Student: The target is prefoldin subunit 5 from Cnidaria, or possibly one domain of it, and the starting design is a 65-residue minibinder.

Target: MAAGEAVELSQLQIPHLENLRSQLEEEVKLLGDSMSQLKIAQQKFGDSKENVKKLINKESGKPILVPLTSSMYVPGTLENTTSVLVNIGTGYFVEKGLKEAEEYFGRKVDLVTKQLELLQPKLIEKHKLRQAVQDMLSAKVQAQVQAQLGAIPAKT

Starting design: GPPYTVPVELSEGVVVPVKLVAEDLEFISESEVDGETRRLYRYRDVRFETVRSSDGSKYELRVLQ

Folding the sequences together gives this model.
């Protein structure tokens, strides 16, 4: 679609191209920020899935050290190795079995992955259009400057 | 006196209850303010607090100064 968009862009005047560039810059930023947040969420859900997976088949009563500072830990024990408390995104903690929790985080990773797959081509398209607008704007500005210089008597 | 059960976060939003049994762990106080129950503890020279909100949006352990 870039070739067709370039033809349409050549019909736009400099002020219109400047406004379009600004709009596209804002849209690229919003999409990029959204994708960055989704990538962070994807990593966090994946980490949670992996950590829950590591708990499967662990024996109850295993000792654990709870960090308070970089150099101070409080000894404790895991009381329940068959379930975890999960914040399900509404702010409530729900007790889930380990396999159920692993599956829950797997579904969250899949959901975020699908959202990224939908957004990535949109971001690429907007980025390409922004670049085409910038290139056309630069070309029109240069052509306008050259026309003005050509109008000055040959002394220049 | 110990043991005390506190939330330990394995990953963001994944919490396991851990029973703390250390003899030099001291429970200091409990308060309820604006739908939050806060329990204050000291372990040696470190103070920490657990916070549980009544709406379930918060269940955490945080270290104080």
């Amino acid at each position: 679609m870039a070739a067709g968009e370039a033809v349409e862009l050549s019909q736009l005047q400099i002020p219109h191209l400047e406004n379009l560039r600004s709009q596209l810059e804002e849209e690229v930023k919003l999409l990029g920020d959204s994708m960055s947040q989704l990538k962070i969420a994807q990593q966090k859900f994946g980490d949670s899935k992996e950590n829950v997976k590591k708990l499967i088949n662990k024996e109850s009563g295993k000792p654990i050290l709870v960090p308070l500072t970089s150099s101070m830990y409080v000894p404790g024990t895991l009381e329940n190795t068959t379930s975890v408390l999960v914040n399900i995104g509404t702010g409530y903690f729900v007790e889930k079995g380990l396999k159920e929790a692993e599956e829950y985080f797997g579904r969250k990773v899949d959901l975020v992955t699908k959202q990224l797959e939908l957004l990535q081509p949109k971001l690429i398209e907007k980025h390409k259009l922004r670049q085409a607008v910038q290139d056309m704007l630069s070309a029109k500005v240069q052509a306008q400057v050259q026309a003005q210089l050509g109008a000055i008597p040959a002394k220049t | 006196g110990p043991p005390y059960t506190v939330p330990v976060e394995l990953s963001e939003g994944v919490v396991v209850p851990v029973k703390l049994v250390a003899e030099d762990l001291e429970f200091i106080s409990e308060s309820e303010v604006d739908g939050e129950t806060r329990r204050l503890y000291r372990y040696r020279d470190v103070r920490f607090e657990t916070v549980r909100s009544s709406d379930g949006s918060k269940y955490e352990l945080r270290v104080l100064q």

How do they sit together?

Tutor: Every structure and outcome here is a model's prediction, not a measurement. The binder's second strand runs alongside target strands, with Gly13, Val15 and Lys19 making backbone hydrogen bonds to target Asn87, Leu85 and Thr77. Its Val14, Val16, Val18 and Leu20 rest on largely nonpolar surface. Binder residues 10 to 12 meet a target helix, while Tyr43, Val46 and Phe48 gather around target Leu68.

Student: Tell me if editing the binder with Leu10Phe, Val15Leu and Leu20Arg compromises binding.

Tutor: Yes, predicted binding is severely compromised. Leu10 originally touches target Leu55, Val15 touches target Leu85 and Phe93, and Leu20 touches target Val74. The variant has no reliable placement. Extra bulk, or charge on a nonpolar patch, could be responsible.

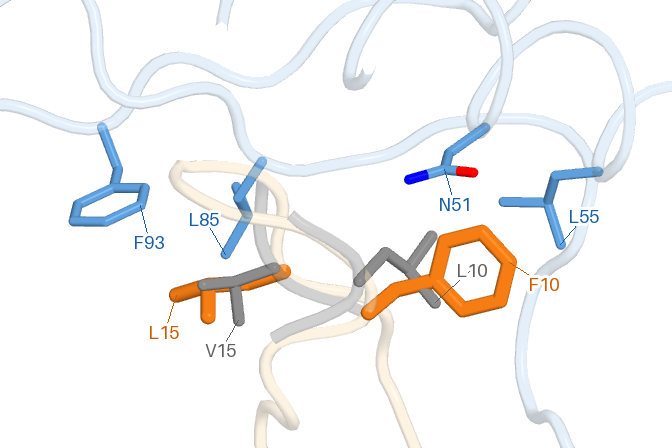
Val15Leu and Leu10Phe near target Asn51, Leu55, Leu85 and Phe93, with old side chains gray, new ones orange and target residues blue. In every panel, a dashed line is a polar contact in that particular model; some don't hold up in repeat predictions, and the text doesn't count them.

Student: Is binding better after Leu20Val, Ala22Met and Val46Gln, or not?

Tutor: Not. It's predicted to be much worse, with no dependable pose. The original residues touch target Val74, Pro75 and the patch around Leu68, respectively. Shortening the first, enlarging the second or making the third polar might each spoil the fit.

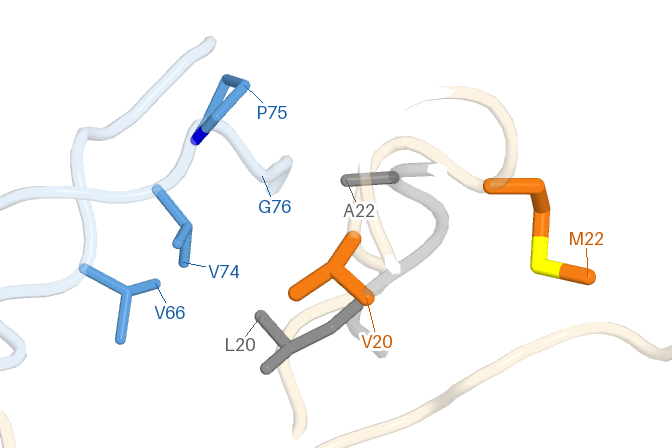
Leu20Val and Ala22Met beside target Val66, Val74, Pro75 and Gly76.

Student: Does the variant with Val15Phe and Lys19His bind more tightly than the working design, our best so far?

Tutor: No, less tightly, the model predicts. Both positions keep their backbone bonds, and His19 touches target Glu79. Phe15 still meets target Phe93 but loses Leu85, so the ring may fit less snugly than valine.

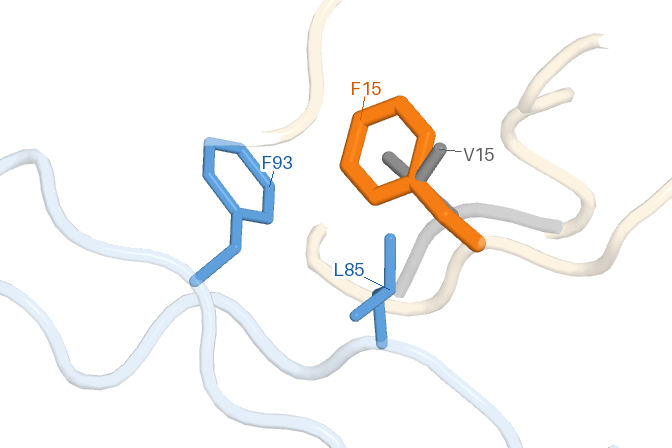
Val15Phe beside target Leu85 and Phe93.

Student: Is binding worse or better with Val15Ala and Leu20Ile?

Tutor: Worse, by prediction. Ile20 adds target Val66 to its contact with Val74, but Ala15 is too short to pack against target Leu85 or Phe93. Its backbone bond survives, which suggests that strand pairing needs side-chain support here.

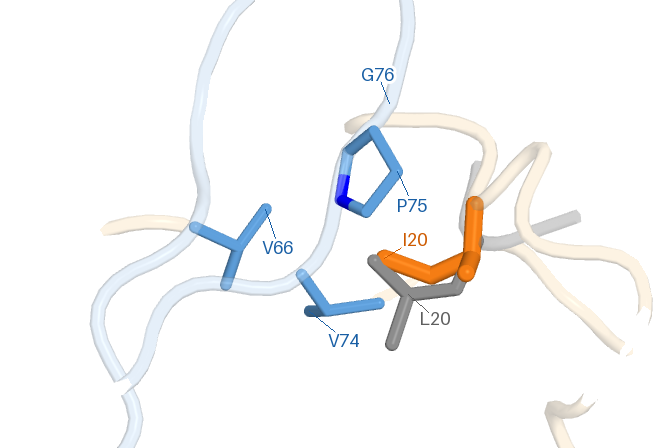
Leu20Ile beside target Val66, Val74, Pro75 and Gly76.

Student: How would you describe the impact of Val46Leu and Ser57Asp?

Tutor: Negligible, in the model. Leu46 keeps target Leu68 and Met72 while giving up Thr69. Asp57 trades target Gly91 for packing against Tyr92 and a backbone bond with Phe93. These look like even exchanges, and the starting design stays.

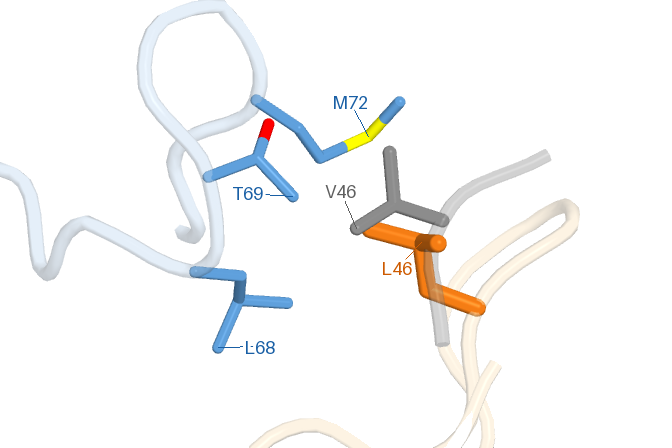
Val46Leu beside target Leu68, Thr69 and Met72.

Student: So if I introduce Thr5Tyr and Val63Tyr, does binding go down?

Tutor: No, it's expected to hold about steady. Position 5 only grazes target Glu79 either way, and position 63 shifts from target Leu68 to Thr69. Both seem to have room for a ring, but neither edit is kept.

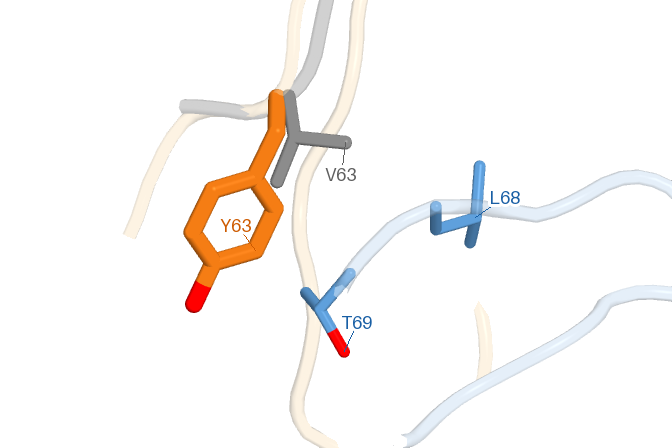
Val63Tyr near target Leu68 and Thr69, with the old binder laid onto the new pose.

Student: Tell me if Thr5Ile, Ser11Ala and Val21Thr compromise binding.

Tutor: They don't; they strengthen predicted binding, and this becomes the working design. Ala11 replaces serine's hydrogen bond to target Asn51 with packing, still touching Ser48. Where valine only brushed target Pro75, Thr21 bonds to its backbone through both main chain and hydroxyl, and rests against Gly76. Ile5 has no stable contact. The hydroxyl is an appealing explanation, but it isn't isolated.

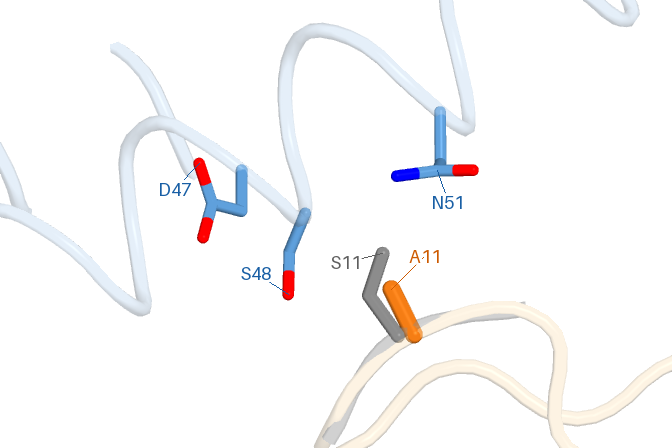
Ser11Ala beside target Asp47, Ser48 and Asn51.

Student: Is binding better after Gly13Lys, Val18Asn and Thr21Ser, or not?

Tutor: Not. The prediction is far worse, and no convincing complex forms. Gly13 bonds to target Asn87 from a loop that may need glycine's flexibility. Val18 lies against target Ile64, Val66 and Gly76, unpromising company for an amide. Ser21 at least retains a hydroxyl.

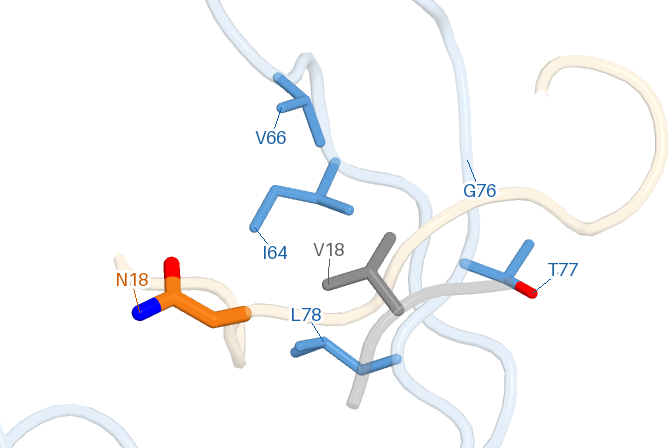
Val18Asn, laid onto the earlier design's pose, near target Ile64, Val66, Gly76, Thr77 and Leu78.

Student: Does the variant with Ala22Ile and Val63Ile bind more tightly than the working design?

Tutor: No, much less tightly in the model. Ile22 adds target Val74 to Pro75, and position 63 still touches target Leu68. Elsewhere, binder Arg44, Asp55 and Gly56 lose their hold on target Met72, Tyr92 and Phe93. Bulk at 22 may shift the binder, though the local contacts don't explain such a drop.

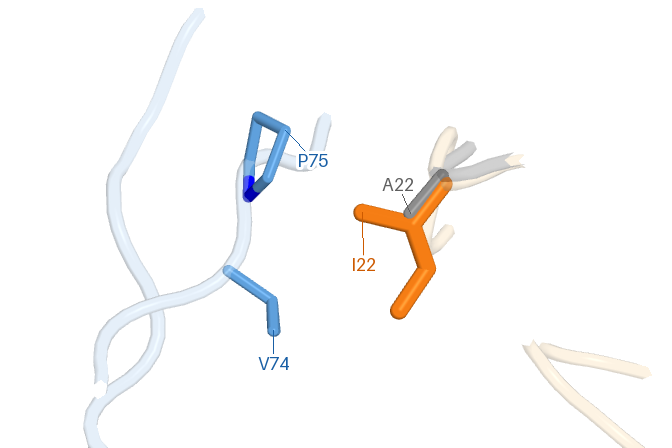
Ala22Ile beside target Val74 and Pro75.

Student: Is binding worse or better with Val14Tyr and Val18Gln?

Tutor: Far worse, as predicted, with no trustworthy pose. Val14 nestles among target Ser48, Val52, Val84 and Phe105, where tyrosine may be too large. Gln18 again brings a polar group to the patch around target Ile64. Either could be enough.

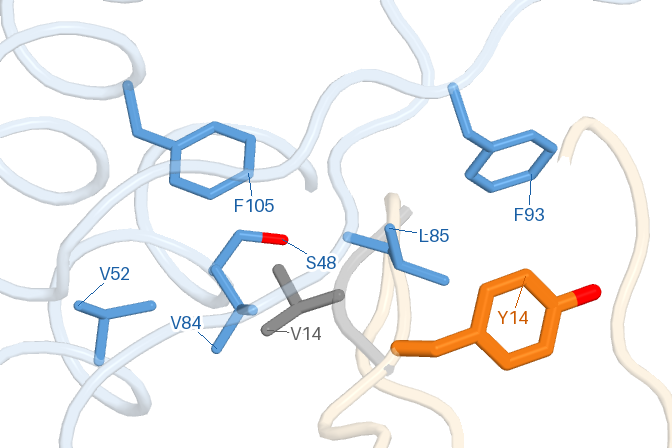
Val14Tyr among target Ser48, Val52, Val84, Leu85, Phe93 and Phe105.

Student: How would you describe the impact of Ala11Ser and Thr21Val?

Tutor: Negative, most likely, going by the prediction. Ser11 hydrogen-bonds to target Ser48 and Asn51, while Val21 keeps the main-chain bond to target Pro75 but loses the hydroxyl bond and Gly76 contact. Since Ile5 remains, this reversal suggests the earlier gain came from Ala11, Thr21 or both.

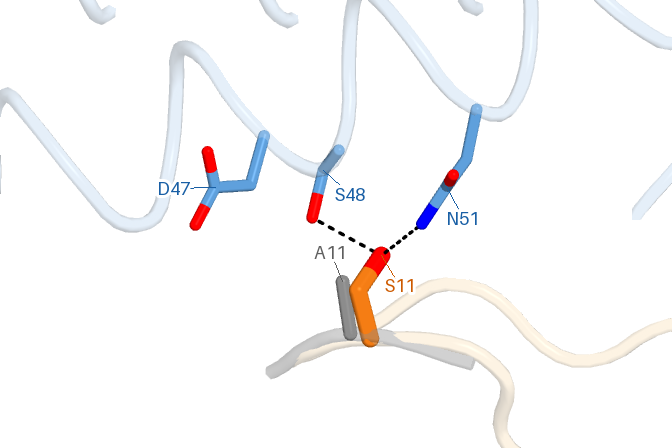
Ala11Ser beside target Asp47, Ser48 and Asn51.

Student: So if I introduce Glu12Pro and Arg52Val, does binding go down?

Tutor: No, predicted binding goes up, and both edits join the working design. Pro12 gives up glutamate's salt bridge with target Lys44, yet keeps the packing there and the backbone bond to target Ser48. Position 52 has no lasting contact either way. The contacts don't explain the gain; proline may stiffen the loop, or valine favor its strand.

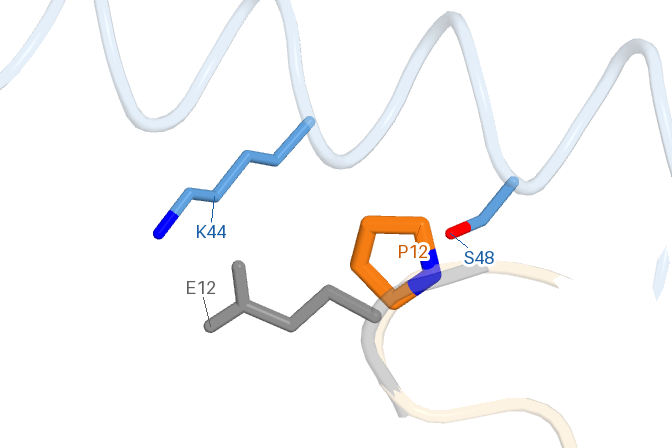
Glu12Pro beside target Lys44 and Ser48.

Student: Tell me if Val18Gln and Leu20Ala compromise binding.

Tutor: Yes, heavily in the model, which cannot settle on a pose. Val18's packing around target Ile64 and Val66, and Leu20's against target Val74, are plausibly disrupted together. Each polar replacement at 18 so far accompanies a collapse, though always alongside other edits.

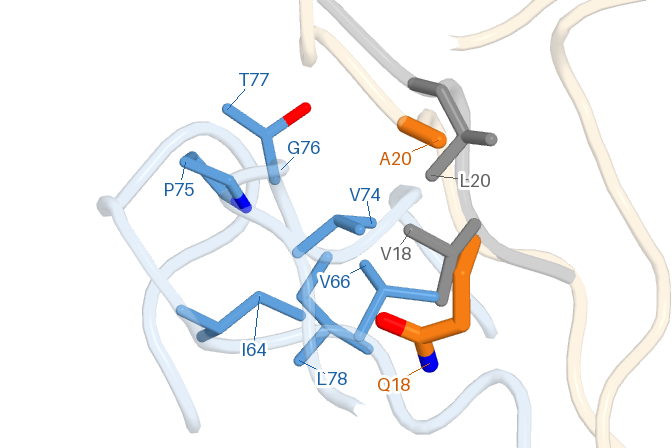
Val18Gln and Leu20Ala near target Ile64, Val66, Val74, Pro75, Gly76, Thr77 and Leu78.

Student: Is binding better after Pro12Thr and Ala22Met, or not?

Tutor: Not. It's computed to be far worse. Thr12 keeps the backbone bond to target Ser48 but loses Lys44, and Met22 loses alanine's contact with target Pro75. Binder Leu10 also leaves target Leu55. With the earlier variants, this hints that position 22 prefers a small residue.

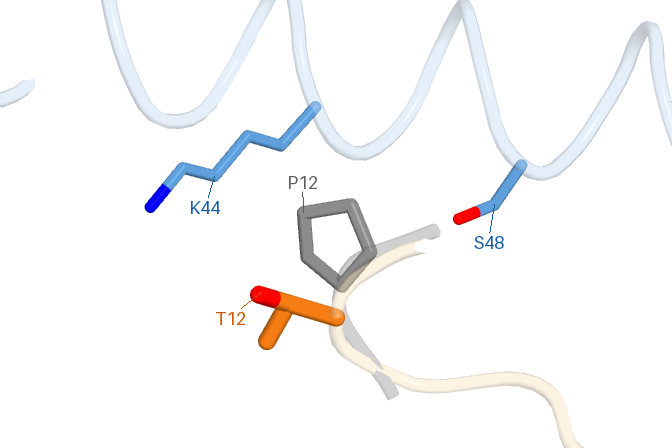
Pro12Thr beside target Lys44 and Ser48.

Student: Does the variant with Pro17Phe and Lys19Arg bind more tightly than the working design?

Tutor: Yes, it's predicted to bind more tightly, and both edits carry forward. Pro17 touches target Asn80 but has no backbone NH to donate. Phe17 makes a backbone bond with target Glu79 and packs against Leu85. Arg19 keeps the bond to target Thr77 and turns lysine's simple contact with Glu79 into a salt bridge. Either or both could help.

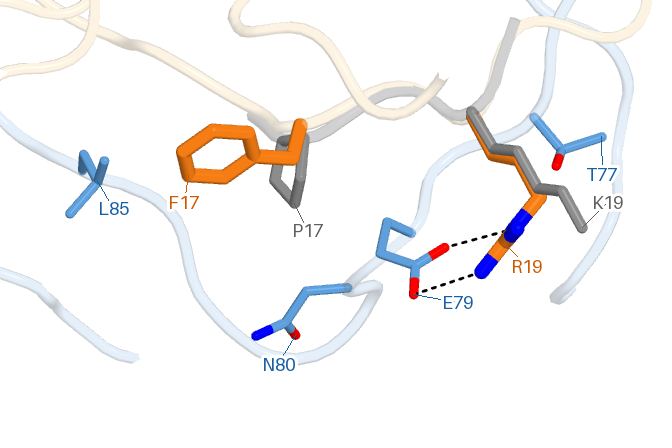
Pro17Phe and Lys19Arg near target Thr77, Glu79, Asn80 and Leu85.

Student: Is binding worse or better with Val14Ser and Phe17Met?

Tutor: Worse, the model says. Met17 preserves phenylalanine's contacts with target Glu79 and Leu85. Ser14 keeps target Phe105 but loses Val52 and Val84, so a small polar residue in that nonpolar pocket is the likelier cause.

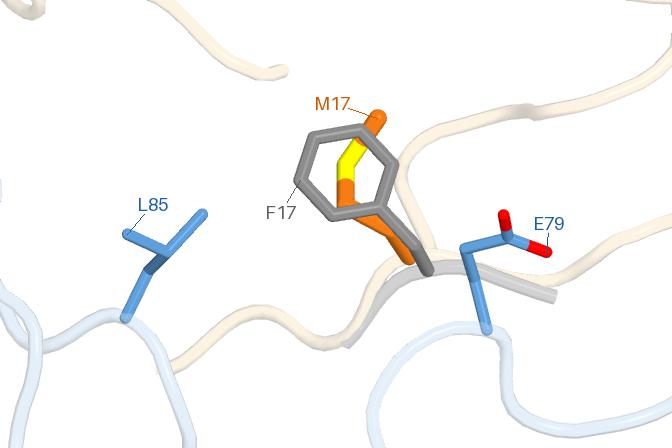
Phe17Met beside target Glu79 and Leu85.

Student: How would you describe the impact of Ala11Leu, Phe17Tyr and Leu61Arg?

Tutor: The predicted impact is negative. Leu11 and Tyr17 keep their predecessors' partners, and Arg61 goes from grazing target Val66 to packing on it and bonding to the backbone of target Pro67. However, binder Pro12 loses target Lys44 and Ser48, and Val14 loses target Val52. Perhaps the larger Leu11 pushes that loop off the helix.

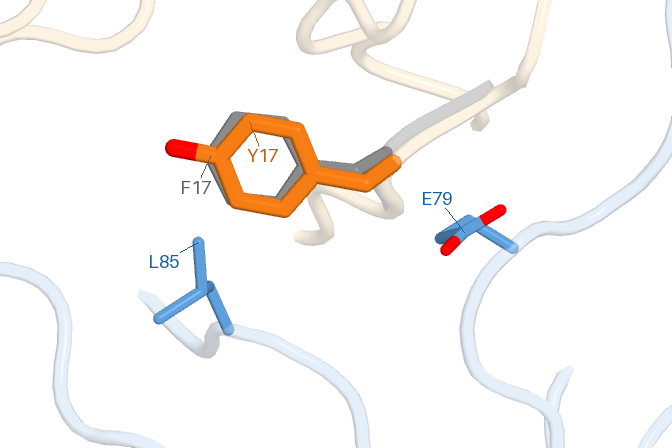
Phe17Tyr beside target Glu79 and Leu85.

Student: So if I introduce Val16Ile, Glu32Val and Val63Ala, does binding go down?

Tutor: No, predicted binding holds roughly steady, and the working design stays. Ile16 meets target Leu78 and Val84 just as valine does. Position 32 makes no regular contact, and Ala63 nearly lets go of target Leu68, which suggests that contact matters little.

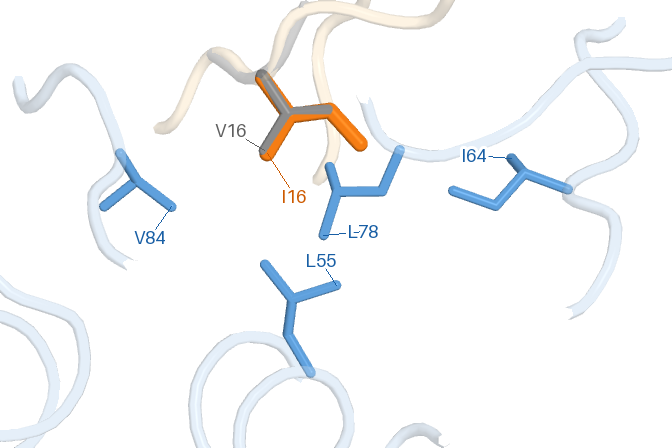
Val16Ile near target Leu55, Ile64, Leu78 and Val84.

Student: Tell me if Leu10Gly, Arg19Lys and Leu20Lys compromise binding.

Tutor: Yes, predicted binding falls sharply, leaving no credible pose. Glycine removes the side chain touching target Asn51 and Leu55, and Lys20 puts charge where leucine meets target Val66 and Val74. Lys19 may forfeit the salt bridge to target Glu79, but earlier designs tolerate it, so I suspect the other edits more.

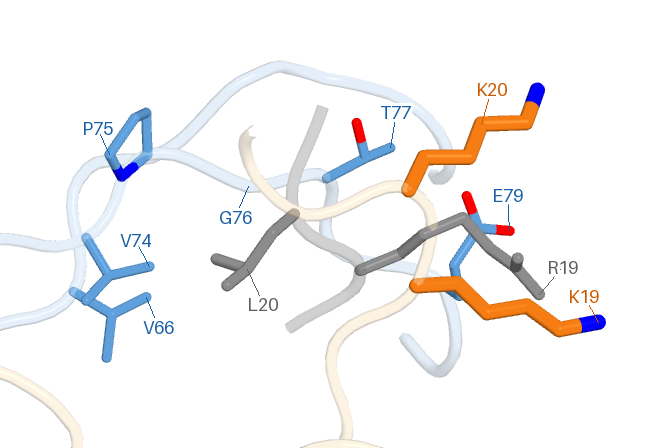
Arg19Lys and Leu20Lys near target Val66, Val74, Pro75, Gly76, Thr77 and Glu79.

Student: Which design comes out best overall?

Tutor: The one carrying Thr5Ile, Ser11Ala, Glu12Pro, Pro17Phe, Lys19Arg, Val21Thr and Arg52Val. It has a confidently modelled interface and is predicted to bind far better than the start.

Final design: GPPYIVPVELAPGVVVFVRLTAEDLEFISESEVDGETRRLYRYRDVRFETVVSSDGSKYELRVLQ

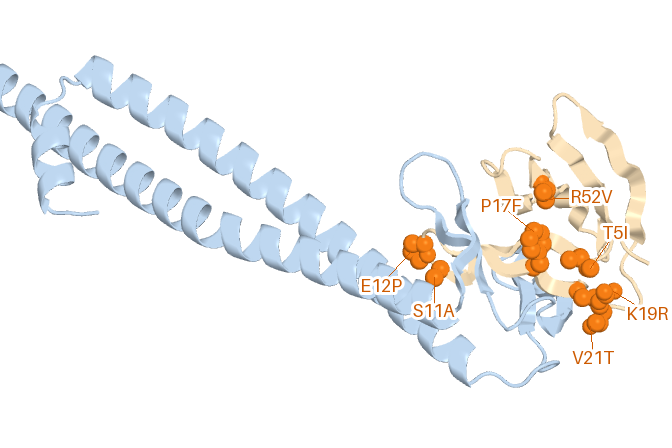
The final complex, with the target pale blue, the binder pale orange and side chains that differ from the start as orange spheres.

Student: So what does this target want from a binder?

Tutor: The predictions favor a strand and flanking loops that pair through binder positions 13, 15, 17, 19 and 21 with the backbone of target Asn87, Leu85, Glu79, Thr77 and Pro75. Nonpolar side chains support that pairing: valine at 14, 15 and 18, valine or isoleucine at 16, and leucine at 10 and 20. Binder Tyr43, Val46 and Phe48 cover the patch around target Leu68.

They also favor phenylalanine at 17 against target Leu85, arginine at 19 facing target Glu79, and threonine at 21 bonding to target Pro75. Near the helix, they favor Ala11, Pro12 and Gly13, and a small alanine at 22 beyond the strand's other end. Positions 5 and 63 seem more forgiving.

Since the edits come in groups, each preference is an inference. The predictions argue against polar or charged residues at 14, 18 and 20, large size changes at 10, 14 and 15, and bulk at 22.